The target is primosomal replication protein N from Betaproteobacteria: MLTGKLLELAALRYTPAGIPALNFRIVHHSQQVEAGSPRLVECEMPALALGQTALLLAGAKPGDALRLTGFLAAKSLKSRTPVLHVNEIEFLEGIDHGI

The starting binder is a nanobody, numbered sequentially along its chain: EVQLVESGGGLVQAGDSLRLSCTASGRISSNATVAWFRQAPGKEREFVSVIFLRRGTTDYADSVRGRFSISADSAKNTVYLQMNSLKPEDTAVYYCAVLTLRPRGSPSGRGYDEHWGQGTQVTVSS

Folding the sequences together gives this model.
């Protein structure tokens, strides 16, 4: 689970099977306790959504506050950079994206 | 509870045009994502087109890009799919869906809800 603000979105893309795909980045900001000491944390995480999740996120705007749930995977066989594969999304601010 | 009703389907010949409508029983939020999907016999449901009302942008599957156009009339709670240059492979039941983000805790683990219409049949003869 990762909370953060939407930083940037790539254009919506489609896999060879026709499944919507969206690459995006989220910036995380929090205050944590590590070894008994407080620490401010800020980091960026590249992320990927597929299917309906991709369609939902493609309608969001930079700065939207999100809670994301999913799993980490390597970017490619040659790159071990982690990418968050999103399974679940929650908008944390009172923006209504449906009926 | 919101219900979606598709209409405008029918039997047409290749090269013809049709306009599908998807009308909601309640107000569609100006922040909604509304999409069209289709399902041909013996195939899985596939994405056709989407309109992102919050951003004012649209997108299309490659198979329909340049032929289909999605639009909305918020005053009528209706989303349209204009289908031009129809081909026999466009034959399917067409469904509209409104996709919403939900608070955490969904039993399905998807983090969003879907509202689907009952579908409207489009048949394109050669």
């Amino acid at each position: 689970m990762l909370t953060g603000k939407l930083l940037e979105l790539a254009a919506l893309r489609y896999t060879p099977a026709g499944i919507p795909a969206l690459n995006f980045r989220i910036v995380h900001h929090s205050q944590q306790v590590e070894a008994g000491s407080p620490r401010l944390v800020e980091c960026e995480m590249p992320a990927l959504a597929l299917g309906q999740t991709a369609l939902l996120l493609a309608g969001a705007k930079p700065g939207d506050a999100l809670r994301l749930t999913g799993f980490l995977a390597a970017k490619s066989l040659k790159s071990r950079t982690p990418v968050l594969h999103v399974n679940e999304i929650e908008f944390l601010e009172g923006i209504d994206h449906g009926i | 509870e919101v219900q979606l009703v598709e209409s405008g389907g029918g039997l047409v010949q290749a090269g013809d045009s049709l306009r599908l409508s998807c009308t909601a029983s309640g107000r569609i939020s100006s922040n909604a994502t509304v999409a069209w999907f289709r399902q041909a016999p013996g195939k899985e449901r596939e994405f056709v087109s989407v309109i992102f009302l919050r951003r004012g942008t649209t997108d299309y599957a490659d198979s329909v890009r340049g032929r289909f156009s999605i639009s909305a009339d918020s005053a009528k709670n209706t989303v349209y799919l204009q289908m031009n240059s129809l081909k026999p492979e466009d034959t399917a039941v067409y469904y509209c869906a409104v996709l919403t983000l939900r608070p955490r805790g969904s039993p399905s683990g998807r983090g969003y809800d879907e509202h689907w219409g009952q579908g409207t049949q489009v048949t394109v003869s050669s």

The structures here are computed, and every effect on binding comes from a calculation on the interface, not from an experiment.

The first step puts leucine in place of the binder's Phe52 (CDR2) and phenylalanine in place of Leu101 (CDR3). The predicted effect is strongly negative. Phe52 originally rests on the target's helix at Leu55, Ala58 and Gly59, and Leu101 on target Leu56 and Phe91. The variant cannot be placed reliably, so its contacts are unknown. Both edits stay hydrophobic, which suggests that shape matters too.

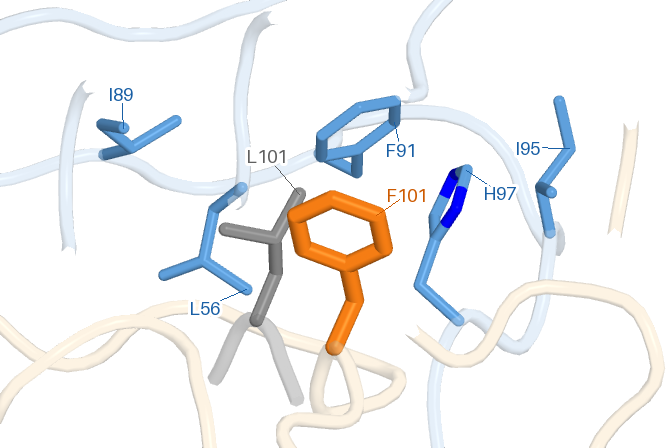
Phenylalanine in place of Leu101, overlaid on the earlier pose near target Leu56 and Phe91, with the old side chain gray, the new one orange and target residues blue. Dashes in these pictures mark polar contacts in a single prediction; the text counts only contacts that most of the models share.

Again from the starting design, tryptophan in place of Asp59 (CDR2) and threonine in place of Leu99 (CDR3) bring a large predicted loss. Asp59 touches target Leu12 and hydrogen bonds to Tyr14, while Leu99 lies against target Gln52. No dependable pose emerges. Tryptophan cannot accept a hydrogen bond as aspartate does, but either edit could be responsible.

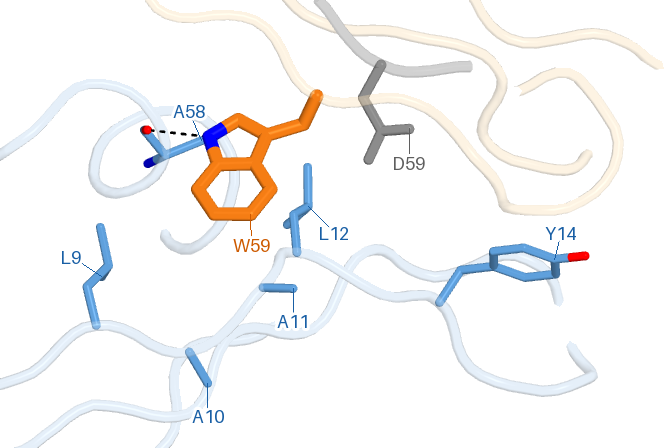
Tryptophan in place of Asp59, with target Leu12 and Tyr14.

Tyrosine in place of Arg54 (CDR2), with valine in place of Gly109 (CDR3), is disfavored by the calculation. Arg54 forms a salt bridge with target Asp64 and leans on Lys61 despite their like charges; Gly109 only grazes target Glu88. The new pose is uncertain, but a neutral tyrosine cannot keep the salt bridge.

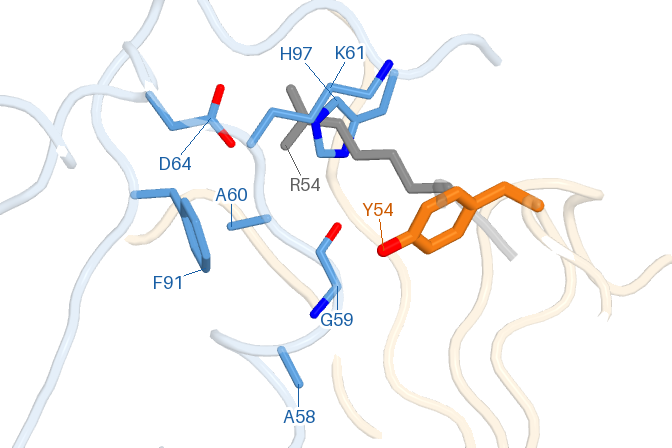
Tyrosine in place of Arg54, with target Lys61 and Asp64.

The next step pairs tyrosine in place of Arg54 with methionine in place of Leu101. This is expected to hurt. There is again no trustworthy pose to show whether the flexible methionine still covers target Leu56 and Phe91. Removal of the arginine is common to both steps, hinting that its pairing with Asp64 outweighs any repulsion from Lys61.

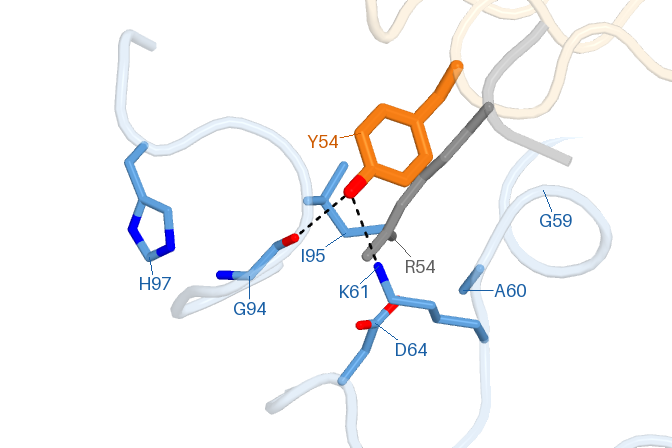
Tyrosine in place of Arg54, with target Lys61, Asp64 and Ile95.

With proline in place of Gly109 and threonine in place of Glu114, both in CDR3, the modelled interface improves greatly. Glu114 only skims target Gln52, whereas the shorter, neutral threonine sits against it and makes a hydrogen bond. Pro109 brushes target Asn87 and Glu88, so any contribution may come from stiffening the loop. Between them, the binder's Tyr112 gains a hydrogen bond to target Thr53 and packing on Ile89. The two edits share the credit, and this becomes the best design so far.

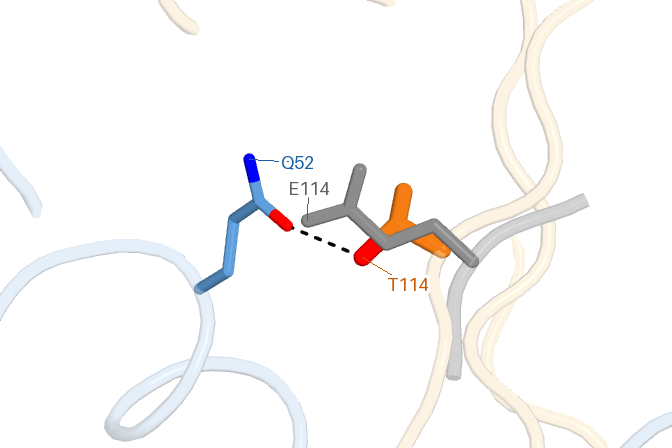
Threonine in place of Glu114, with target Gln52.

On that design, methionine in place of Ser108 (CDR3) has a negative predicted effect. The serine's faint contact with target Glu88 goes, and methionine finds no lasting partner. Although Leu101 now reaches target Ile95, the binder's Arg110 loses its backbone hydrogen bond with Ile89. The larger side chain may disturb how the loop meets this target strand.

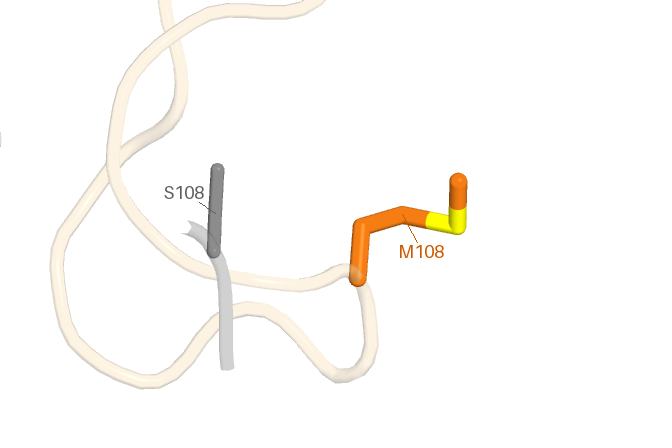
Methionine in place of Ser108, with the old binder overlaid on the new pose and no target residue near enough to draw.

Glutamine in place of Ser29 (CDR1) comes with histidine in place of Gly105 (CDR3), and the modelled interface deteriorates sharply. Ser29 hydrogen bonds to the backbone of Asp96 and Gly98 in the target's C-terminal tail. Gln29 merely rests against Gly98 and Ile99, while His105 adds only a glancing contact with target Glu90. The lost hydrogen bonds are a plausible cause, though histidine may also strain a loop that had glycine's freedom.

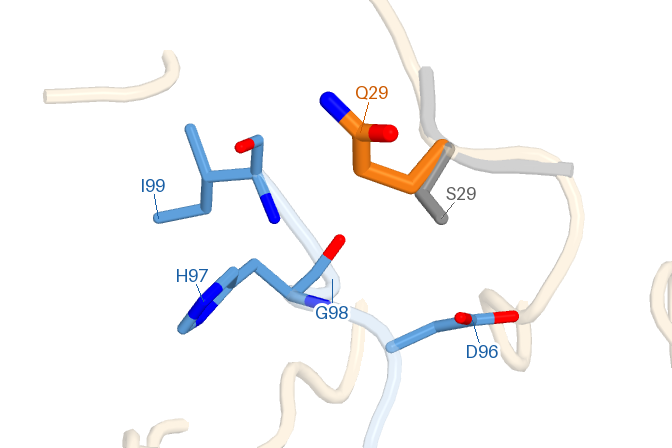
Glutamine in place of Ser29, with target Asp96, Gly98 and Ile99.

In CDR1, valine in place of Ala32 and serine in place of Thr33 are strongly disfavored by the calculation. Position 32 hardly meets target Gly98 either way. Ser33 turns light contact with target Leu55 and Leu56 into a hydrogen bond to the Leu55 backbone, and the binder's Asn31 and Gly105 also gain contacts. These changes do not explain the loss.

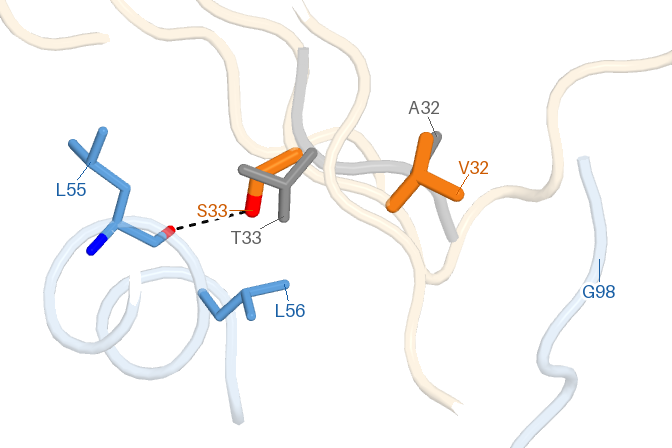
Serine in place of Thr33 and valine in place of Ala32, with target Leu55, Leu56 and Gly98.

Histidine in place of Arg27 (CDR1) gives a predicted loss. Both residues only graze target Ile99, so the contacts offer no explanation. One possibility is that arginine's positive charge suits the nearby tail, which carries Asp96.

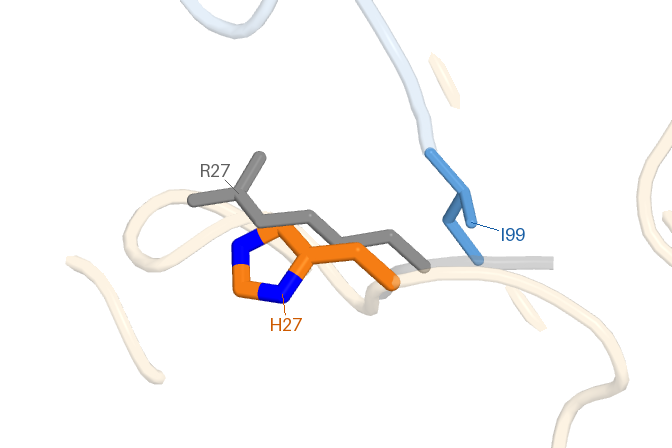
Histidine in place of Arg27, with target Ile99.

Tyrosine in place of Arg54, now with glycine in place of Thr114, is expected to hurt badly. The variant has no reliable pose. The edits remove the charge that pairs with target Asp64 and the hydroxyl that bonds to target Gln52. All three variants with Tyr54 fare poorly, though each carries a second edit.

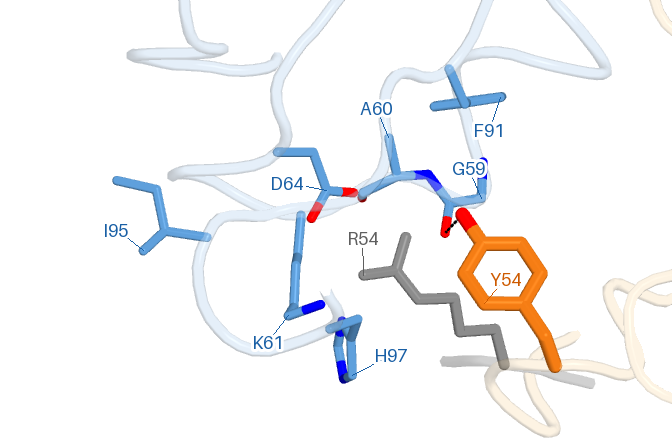
Tyrosine in place of Arg54, with target Lys61, Asp64 and Phe91.

For serine in place of Phe52 and isoleucine in place of Pro109, the predicted loss is large. Of phenylalanine's contacts with target Leu55, Ala58 and Gly59, serine keeps only a trace at Gly59. Ile109 brushes target Glu88, and Tyr112 loses a hydrogen bond to Thr53, although Leu101 gains contact with Ile95. Poorer cover of the helix and a looser CDR3 could both contribute.

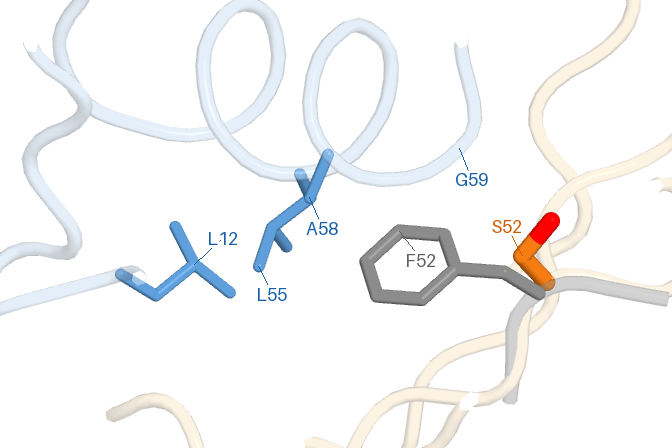
Serine in place of Phe52, with target Leu55, Ala58 and Gly59.

Histidine in place of Asn31 (CDR1), together with arginine in place of Leu101, is favored by the calculation. His31 gives up asparagine's hydrogen bond to target Asp96 and retains little contact. Arg101 leaves target Leu56 and His97, keeps Phe91, and adds packing on Ile95 and a salt bridge with Asp64. Its long chain and charged tip seem suited to a hydrophobic patch beside an acid. The binder's Arg27 also gains a salt bridge with Asp96 and hydrogen bonds to the backbone of His97 and Ile99. Neither edit is tested alone, and both enter the best design so far.

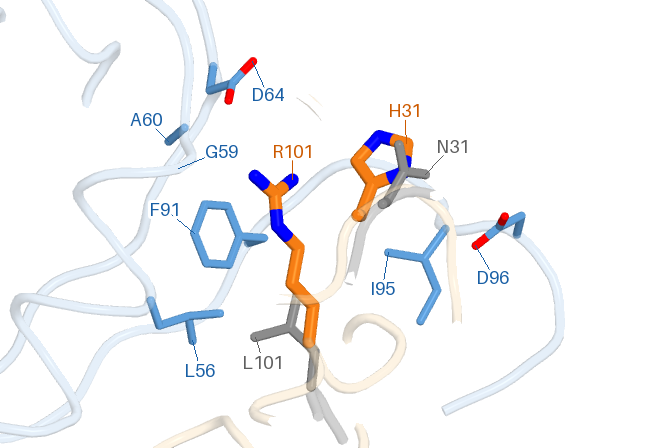
Arginine in place of Leu101 and histidine in place of Asn31, with target Asp64, Phe91, Ile95 and Asp96.

With glutamate in place of Arg110 and phenylalanine in place of Tyr112, both in CDR3, the modelled interface deteriorates. Glu110 keeps the backbone bond with target Ile89 but loses the hydrogen bond to Gln52. Phe112 preserves the packing on target Gln52, Thr53, Leu56 and Ile89, yet has no hydroxyl to bond with Thr53. Some binder contacts with the tail also go. Packing alone appears insufficient here.

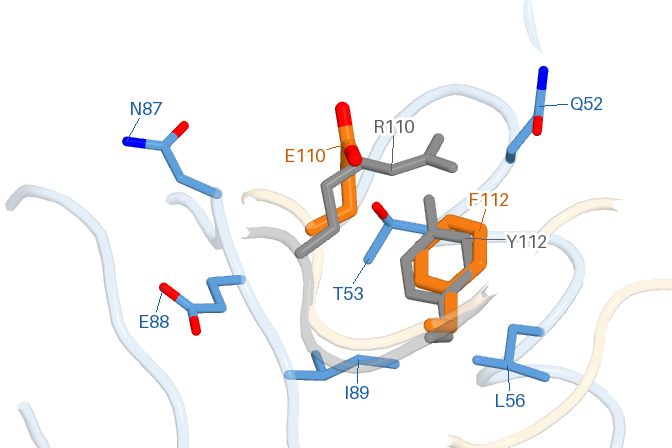
Phenylalanine in place of Tyr112 and glutamate in place of Arg110, with target Gln52, Thr53, Leu56 and Ile89.

Threonine in place of Phe52 yields a predicted gain and is carried into the best design so far. It releases target Leu55 but stays against Ala58 and Gly59. The binder's Arg55 gains a hydrogen bond to the Ala58 backbone and contact with Lys61, and His31 settles on target Ile95. A compact side chain may let CDR2 approach the helix more closely. Threonine's methyl group could supply packing that serine lacks, although the serine and leucine variants both carry other edits.

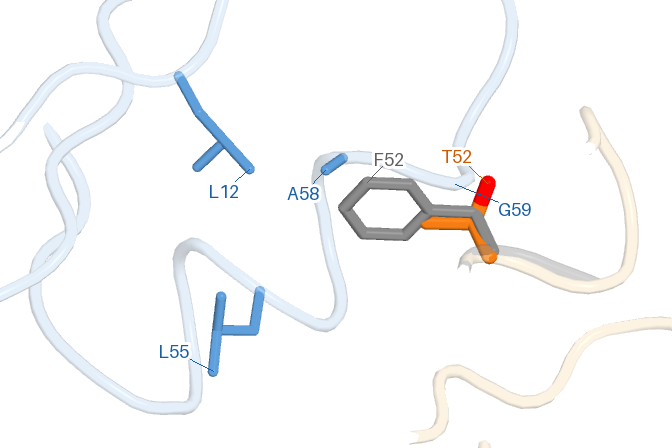
Threonine in place of Phe52, with target Leu55, Ala58 and Gly59.

Lysine in place of Arg104 and leucine in place of Gly105, both in CDR3, leave predicted binding essentially unchanged, and neither is kept. Arg104 lies on target Leu92, close to the like-charged Arg67, and the Gly105 backbone bonds to target Glu90. Neither replacement holds a stable contact. These interactions may be minor, or relief of the repulsion may offset their loss.

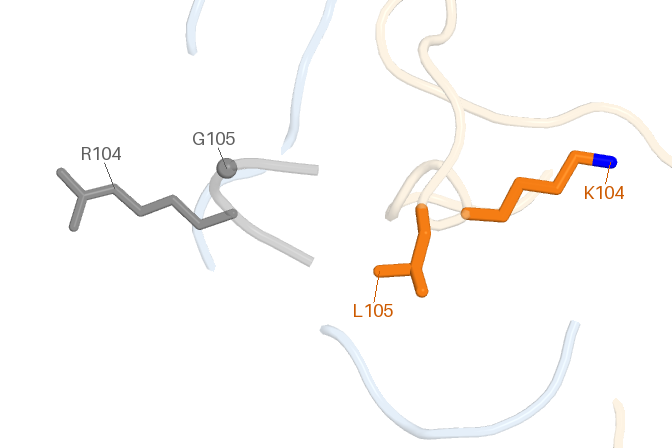
Lysine in place of Arg104 and leucine in place of Gly105, with the old binder overlaid on the new pose and no target residue near enough to draw.

The predicted effect of serine in place of Arg102 (CDR3) is neutral, so arginine stays. It only skims target Phe91 and Ile95, and serine still skims Ile95. The binder's His31 and Arg101 gain hydrogen bonds to the backbone of target Gly94 and Glu93, while the His31 contact with Ile95 and the Gly105 bond to Glu90 disappear. The exchange seems to balance.

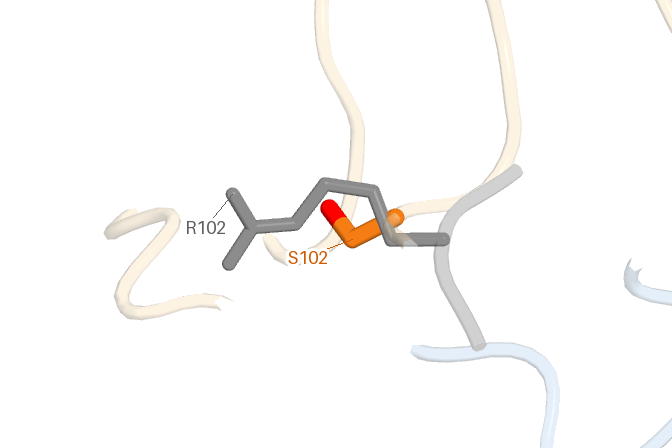
Serine in place of Arg102, with no target residue near enough to draw.

Aspartate in place of Thr52 has a strongly negative predicted effect. It keeps target Gly59 but loses Ala58. The binder's Thr33 and Arg55 also lose hydrogen bonds to the backbone of Leu55 and Ala58. A carboxylate is probably costly to bury beside this nonpolar surface and its backbone carbonyls, so small size is not enough.

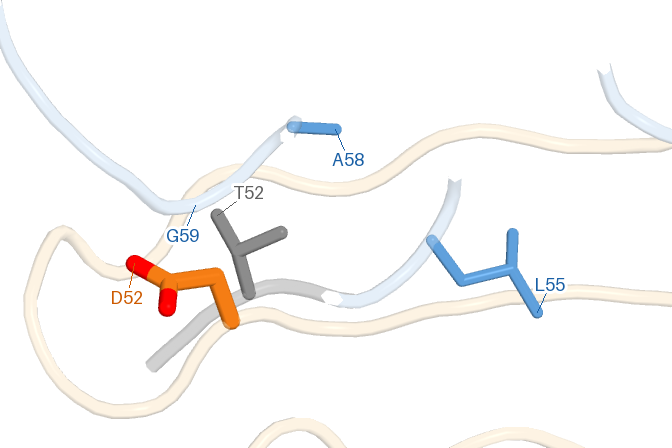
Aspartate in place of Thr52, with target Leu55, Ala58 and Gly59.

Proline in place of Ser29 and tyrosine in place of Ser30, both in CDR1, make no appreciable difference to the calculation and are not kept. Both serines hydrogen bond to target Asp96, and Ser29 also to the Ile99 backbone. Pro29 packs against those two residues instead, while Tyr30 grazes Gly94 and Asp96. Proline's packing or rigidity may compensate, which cautions against blaming the earlier Gln29 result on lost hydrogen bonds alone.

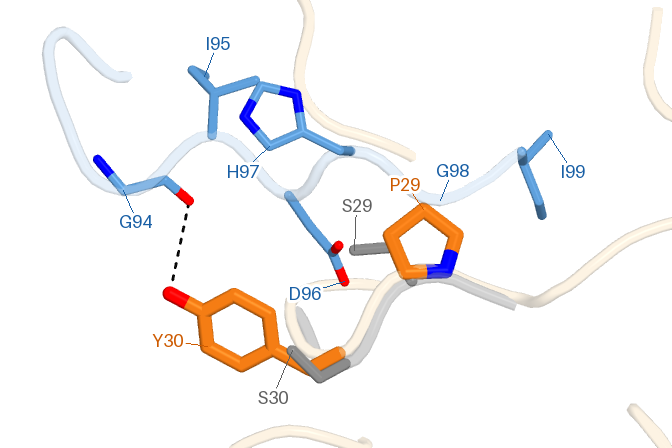
Proline in place of Ser29 and tyrosine in place of Ser30, with target Gly94, Asp96 and Ile99.

The best design overall carries His31, Thr52, Arg101, Pro109 and Thr114. Its modelled interface is confident, and its predicted binding is much better than at the start.

Its sequence is: EVQLVESGGGLVQAGDSLRLSCTASGRISSHATVAWFRQAPGKEREFVSVITLRRGTTDYADSVRGRFSISADSAKNTVYLQMNSLKPEDTAVYYCAVLTRRPRGSPSPRGYDTHWGQGTQVTVSS

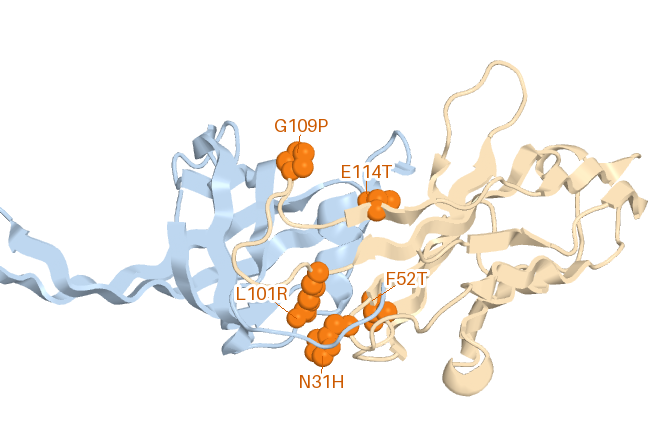
The final complex, with the target pale blue, the binder pale orange and side chains that differ from the start as orange spheres.

The predictions favor a binder that covers the target's helix from Gln52 to Gly59. Target Leu55 takes hydrophobic side chains, supplied by the binder's Phe37, Phe47 and Val50, while Ala58 and Gly59 suit a compact, neutral threonine at position 52. Target Gln52 and Thr53 call for hydrogen bonding partners such as Arg110, Tyr112 and Thr114, with proline at 109 possibly steadying their loop. To one side, the binder's Asp59 bonds to target Tyr14.

The calculations also favor positive charge toward the target's acids: arginines at binder positions 54 and 101 for Asp64, and at 27 for Asp96. Binder positions 29, 30, 102, 104 and 105 tolerate some substitutions. The changes to avoid are aspartate at 52, methionine at 108 and histidine at 27, each disfavored alone. On the weaker evidence of paired edits, the predictions also argue against replacing Arg54 or removing the hydroxyl of Tyr112.